The target is a phytocyanin domain-containing protein from Apioideae, possibly a single domain of it: MGQKVAITVPDTAPKQLATPAPVSSSGKDMSDDAVTTHIVGDEFGWSPSSGGASDYKAWASNRIFLVGDVLVFKFVNKLQDVALVPKSAYENCDTKKSAIAVYKTSPATVILNSAGYHYFTTTNPLMCDFGQQLVVNVRGR

The starting binder is a nanobody, numbered sequentially along its chain: QVQLVETGGGLVQPGGSLRLSCTASGFTISTKFMTWYRQAPGKQRELVAVIEPSGDRTNYTDSVRGRFTISRDNTKNMVYLQMNSLKPEDTAVYYCNVVGSESWGQGTQVTVSS

Predicted structure:
Amino acid sequence: MGQKVAITVPDTAPKQLATPAPVSSSGKDMSDDAVTTHIVGDEFGWSPSSGGASDYKAWASNRIFLVGDVLVFKFVNKLQDVALVPKSAYENCDTKKSAIAVYKTSPATVILNSAGYHYFTTTNPLMCDFGQQLVVNVRGR
Amino acid sequence: QVQLVETGGGLVQPGGSLRLSCTASGFTISTKFMTWYRQAPGKQRELVAVIEPSGDRTNYTDSVRGRFTISRDNTKNMVYLQMNSLKPEDTAVYYCNVVGSESWGQGTQVTVSS
């Protein structure tokens, strides 16, 4: 039984192998300006699952992702990673040559710096085929 | 404590077969994706095969597809690798593991040599 809890946050940094960034408020003090940190997969974390990509699709479906929000991927170091990829690489699991960014240190903190669809998987195509995949639609502030 | 014990390696001629076994203790594999890796001398450890918790779906690296078969017996807490049509380039220490684990067993040596 898969369990997911919704938390809403975004951001993007292409070379980021960083500790999780704290949530900060700006001088704007608007509720829509708050940065949300999203723990990908909640307690399940970032791993292949029997539900495959549907589990991460479900996790994402109850959330709003805004420019500036943060994704946090929790996985076991050295054997797993996170790859930001183009849509075609995401769909075909052709991820090693096409990765825009690779995050190899857990927790991987990804800042959602631009609006639009962002496609995440792993550089290991065998695990990508088992649905270690996430797509988020990032909205402007 | 999590332990993985690999057995079944040995010396075999090209074209031969071996069956590797992996016994897991300290956790139940039934909910876990299980893997086989191999490491040849002087090379990085590489993923060879993966099997989902139910055993219904498997995947393999291209160099072994059609020759190797990963399987599992959740009631015995065991994972297997059937290795057919062995080639000298399959020579390596073979390790099983749980997806997401940095805990490795000692592995089992497979040597394919005429």

Every structure here is computed, and every effect comes from comparing predicted interfaces, so nothing has been measured.

Are F33→Y and R57→Y together predicted to strengthen or weaken the nanobody's binding? To weaken it greatly. In the parent sequence, F33 of CDR1 rests against the target's P48, S49 and F130, while R57 of CDR2 hydrogen-bonds to the backbone of target D129 and touches F130. The variant cannot be placed reliably, and either mutation could be responsible.

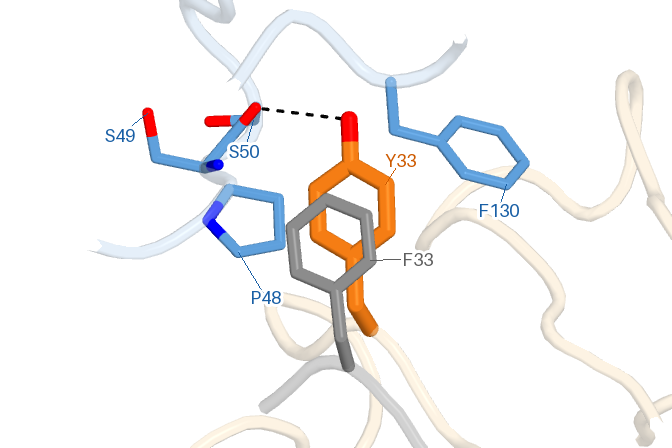
F33→Y beside target P48, S49, S50 and F130, with the old side chain gray, the new one orange and the target blue. These views use one predicted model apiece and draw its polar contacts as dashes; some don't hold up in repeat predictions, and the text doesn't count them.

What consequence does F33→Y have when paired with R57→Q? Predicted binding becomes much weaker. Glutamine can still donate hydrogen bonds, yet no dependable pose emerges. Suspicion falls on the tyrosine shared with the previous round, though both rounds also remove the arginine.

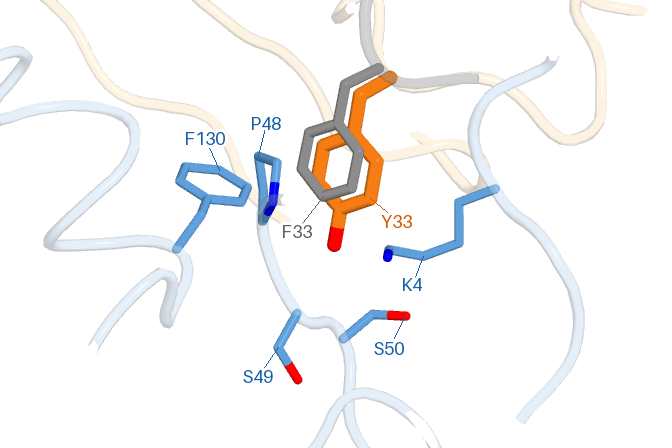
F33→Y with target P48, S49, S50 and F130.

With R57→P and N97→Y, which way does predicted binding move? Downward. Proline cannot offer arginine's hydrogen bond to target D129, and tyrosine adds bulk at a CDR3 position that had no stable contact. The variant's placement is uncertain, so these remain only possible causes.

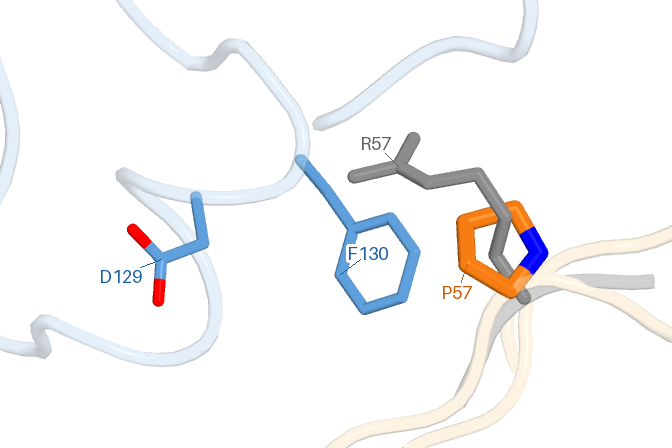
R57→P near target D129 and F130, with the variant laid onto the earlier design's pose.

Would V50→Y and V99→I make this binder worse or better? Far worse, in the model. The binder's V50 in CDR2 lies against target M127 and F130, and V99 in CDR3 against P48 and M127. Enlarging both may overfill the space around M127, but the model settles on no clear arrangement in which to check that.

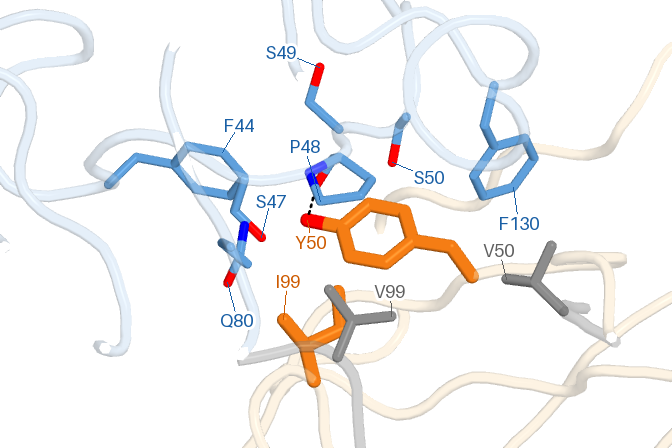
V99→I and V50→Y among target residues including S47, P48, Q80 and F130.

Are F33→I and G100→S expected to strengthen or weaken binding? To strengthen it greatly. Isoleucine keeps the ring's contacts with target P48, S49 and F130 using a smaller, branched side chain. In CDR3, glycine only grazed target V76 and Q80, whereas serine hydrogen-bonds to S47 and Q80. The binder shifts, and its V50 leaves target M127. A closer fit and new polar bonds could both contribute, and the two mutations enter the parent sequence together.

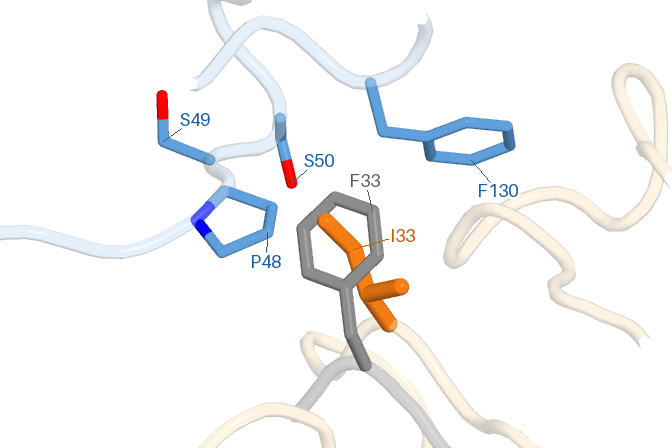
F33→I against target P48, S49, S50 and F130.

What do K32→Y and E52→N do to binding? It is predicted to become stronger. The CDR1 lysine had no lasting partner, but tyrosine lies against target P14 and Q16 and hydrogen-bonds to the P14 backbone. The binder's F27 and V98 also reach P14, and the backbone of T31 bonds to Q16. Position 52 in CDR2 only brushes target F130 either way. Aromatic rings pack well on proline, which makes tyrosine the likelier contributor, although it is not tested alone. Both mutations are carried forward.

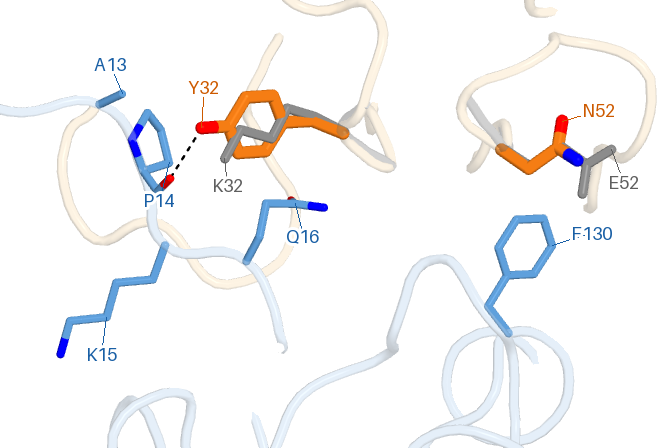
K32→Y and E52→N with target P14, Q16 and F130, the old binder laid onto the new pose.

In which direction do R57→I and N59→G send predicted binding? Sharply downward. In the parent sequence, R57 forms a salt bridge with target D129 and bonds to its backbone, while its CDR2 neighbor N59 bonds to D129 and touches target L126. Isoleucine offers only packing on F130, and glycine hardly reaches anything. The bond from binder T31 to target Q16 also goes. Leaving an aspartate without its polar partners is a plausible cause.

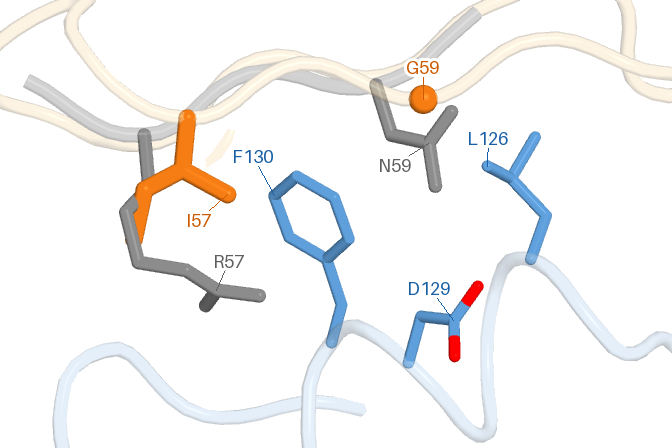
N59→G and R57→I beside target L126, D129 and F130.

Would I51→L leave the binder worse or better? Neither, by prediction. Both side chains at this CDR2 position only skim target F130, so rearranging their carbons probably matters little. The bond from binder T31 to target Q16 disappears without evident cost. The parent sequence keeps I51.

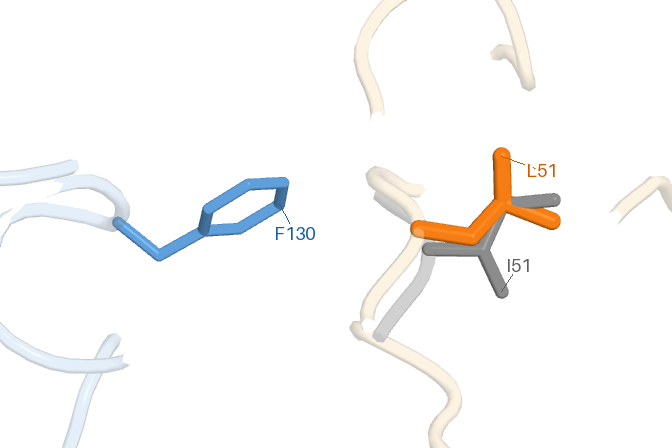
I51→L near target F130.

Are I33→L and S100→N predicted to tighten or loosen binding? To loosen it. Leucine still meets target P48, S49, S50 and F130, and asparagine keeps the bonds to S47 and Q80 while adding contact with V76. However, the pose moves, so that binder N59 loses its bond to target D129 and binder V99 leaves M127. The altered shapes may preserve local contacts at the expense of distant ones.

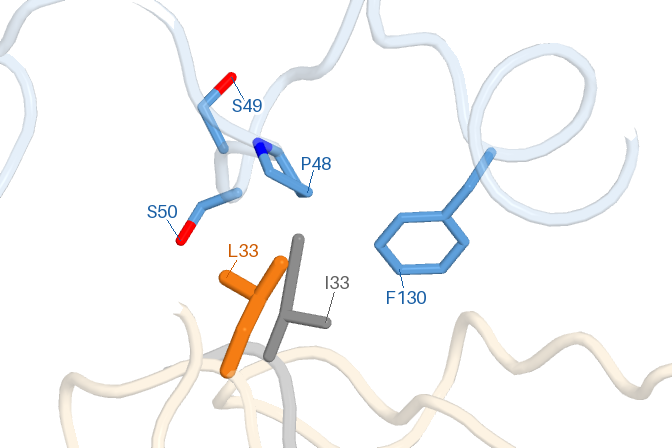
I33→L against target P48, S49, S50 and F130.

What follows from T31→N together with S100→D? Predicted binding becomes weaker. Aspartate retains the bonds to target S47 and Q80 and presses against V76 and Q80. In CDR1, asparagine only grazes target P14, and the backbone bond to Q16 is gone. As the binder shifts, its V2, F27 and Y32 meet target V9, but F27 leaves P14 and Y32 loses its P14 bond and Q16 contact. That seems a poor exchange, whichever mutation drives it.

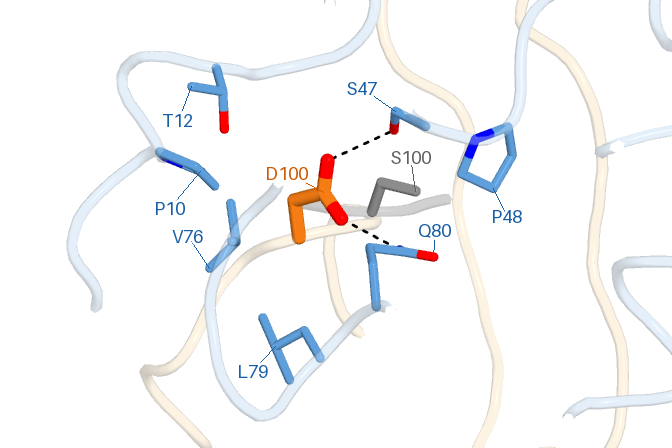
S100→D among target residues including S47, V76 and Q80.

For I33→Y alone, which way does predicted binding go? Steeply downward, with no trustworthy pose. Isoleucine was nestled against target P48, S49, S50 and F130. This round isolates the effect of tyrosine, and since the starting design accommodated phenylalanine, the added length or polarity of the hydroxyl is a likely problem.

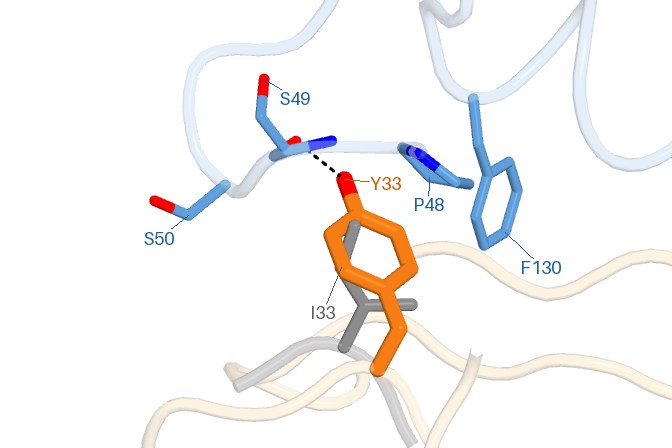
I33→Y with target P48, S49, S50 and F130.

Would Y32→Q and V98→T make the binder worse or better? Worse, the model suggests. Both original residues touched target P14, and neither replacement holds a stable contact. The binder moves, also losing the contacts of its F27, T31 and I33 with target P14, Q16 and S50, respectively. A new bond from the backbone of binder V99 to target Q80 does not compensate. The proline appears to prefer nonpolar company.

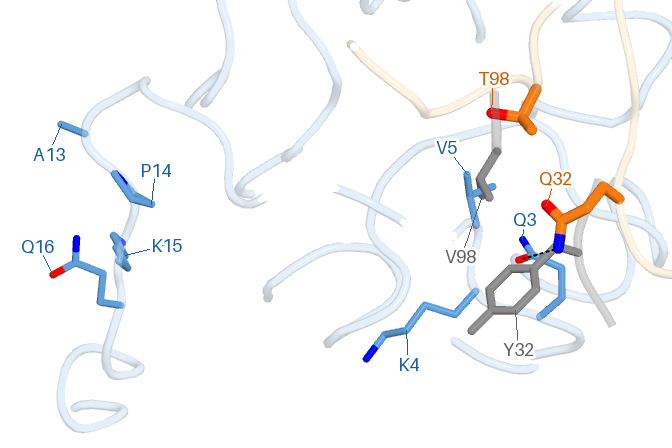
Y32→Q and V98→T near target A13, P14, K15 and Q16.

Is V50→I predicted to strengthen or weaken binding? To strengthen it. Valine and isoleucine both sit against target L126 and F130, so the list of partners does not explain the gain. One extra carbon probably fills this hydrophobic space more snugly, whereas the earlier tyrosine may have been too large. I50 joins the parent sequence.

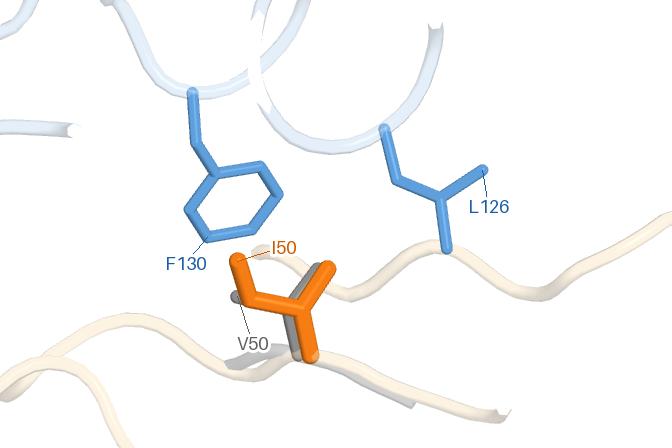
V50→I against target L126 and F130.

What consequence do I33→R and T58→S have? Predicted binding becomes much weaker, and the binder's position is left unresolved. T58 in CDR2 scarcely met target F130, while I33 was closely engaged with it and with P48, S49 and S50. A long, charged arginine in that snug site is the more probable culprit.

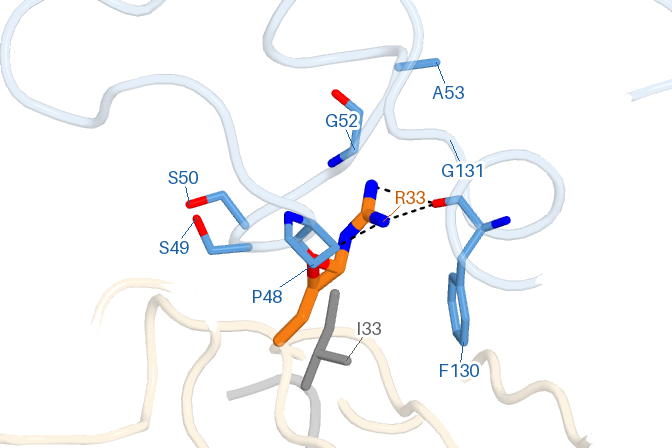
I33→R among target residues including P48, S49, S50 and F130.

With T58→V and S100→H, does predicted binding move up or down? It stays about level. Position 58 remains at the fringe of target F130. Histidine gives up serine's bonds to target S47 and Q80, but bonds to the K15 backbone and lies against F44, while the backbone of binder V99 picks up Q80. One set of contacts seems to replace another, and the parent sequence stands.

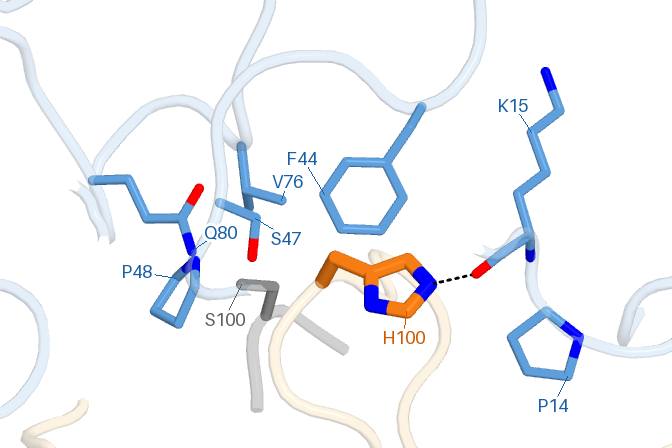
S100→H among target residues including K15, F44, S47 and Q80.

Would I33→S and E102→K make for a worse binder or a better one? A much worse one, as modelled. Serine only brushes target S50 and F130, probably leaving a gap where isoleucine sat. In CDR3, glutamate rested on target V76, but lysine just skims it and A6. The pose changes, pulling binder I50 off target L126 and binder V98 off P14. The cost cannot be divided between the two mutations.

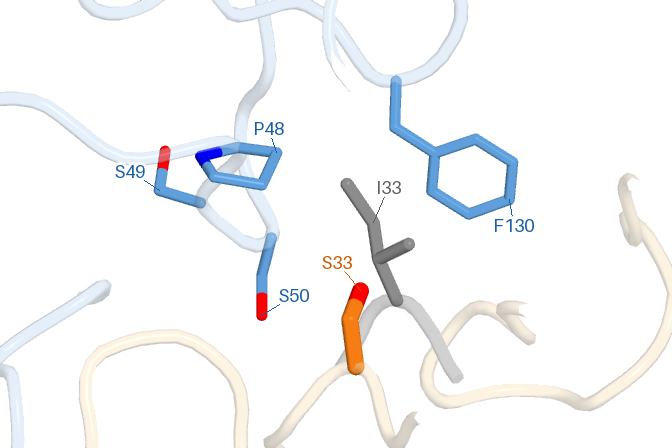
I33→S near target P48, S49, S50 and F130.

Are S101→R and E102→Y expected to strengthen or weaken binding? Neither, as it stays about the same. Serine in CDR3 hardly reached target L79, whereas arginine extends to V9, and tyrosine adds target A6 to the existing V76 contact. The binder shifts and its V98 leaves target P14, perhaps cancelling those gains. Neither mutation is kept.

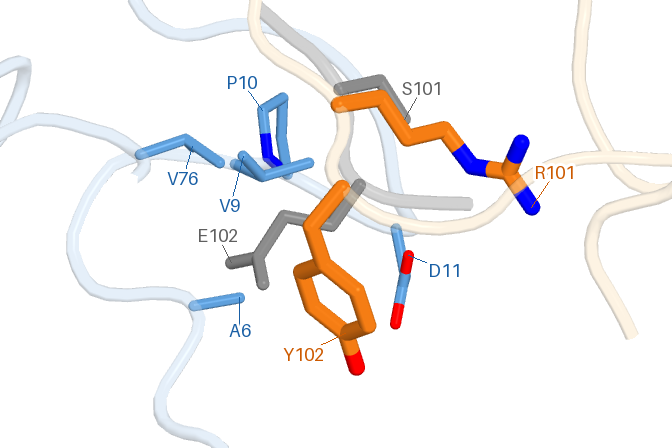
E102→Y and S101→R with target A6, V9 and V76.

What do T58→M and E102→V do to binding? Predicted binding is essentially unchanged. Methionine, like threonine, only grazes target F130, and valine rests on target V76 as glutamate did. That contact apparently does not need a negative charge. The parent sequence stays as it is.

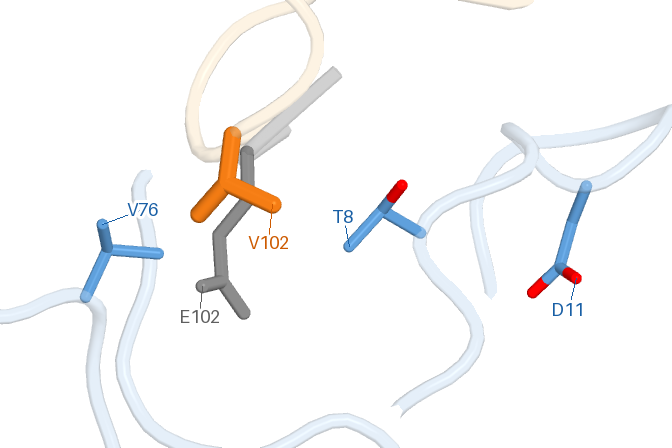
E102→V near target T8, D11 and V76.

The best design overall carries K32→Y, F33→I, V50→I, E52→N and G100→S. It has a confidently modelled interface and is predicted to bind far better than the starting nanobody: QVQLVETGGGLVQPGGSLRLSCTASGFTISTYIMTWYRQAPGKQRELVAIINPSGDRTNYTDSVRGRFTISRDNTKNMVYLQMNSLKPEDTAVYYCNVVSSESWGQGTQVTVSS

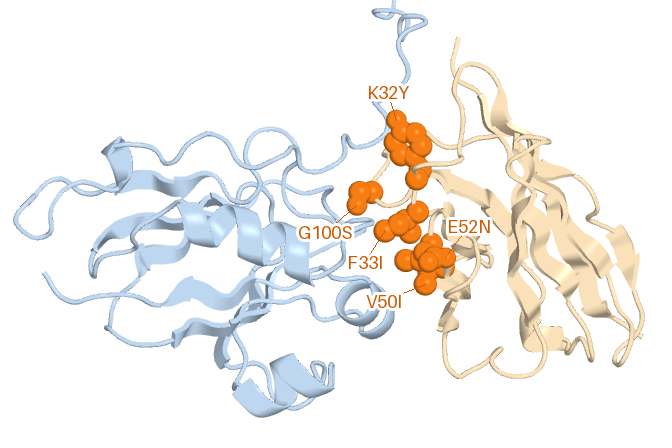
The final complex, with the target pale blue, the binder pale orange and the side chains that differ from the start as orange spheres.

So what does this target want from a binder? The predictions favor medium-sized, branched hydrophobic residues around its F130: isoleucine at binder position 33, which also covers target P48, S49 and S50, and isoleucine at 50, which also meets target L126. Beside them, they favor keeping binder R57 and N59 as charged and polar partners for target D129. At target P14, they favor an aromatic residue at 32 with nonpolar V98 alongside. A small hydrogen-bonding serine at 100 suits target S47 and Q80, although a histidine variant with different contacts does about as well. The binder's framework completes the interface, with Y37 and W104 on target L79 and L47 on L126 and M127, though these are never varied.

The predictions argue most directly against tyrosine at 33. Less certainly, because the mutations come in pairs, they disfavor arginine, serine or leucine there, tyrosine at 50, asparagine or aspartate at 100, polar replacements at 32 and 98, and removing the partners of target D129. Binder positions 51, 58, 101 and 102 accept some substitutions without predicted gain, so the fit around the target's F130, D129 and P14 deserves attention first.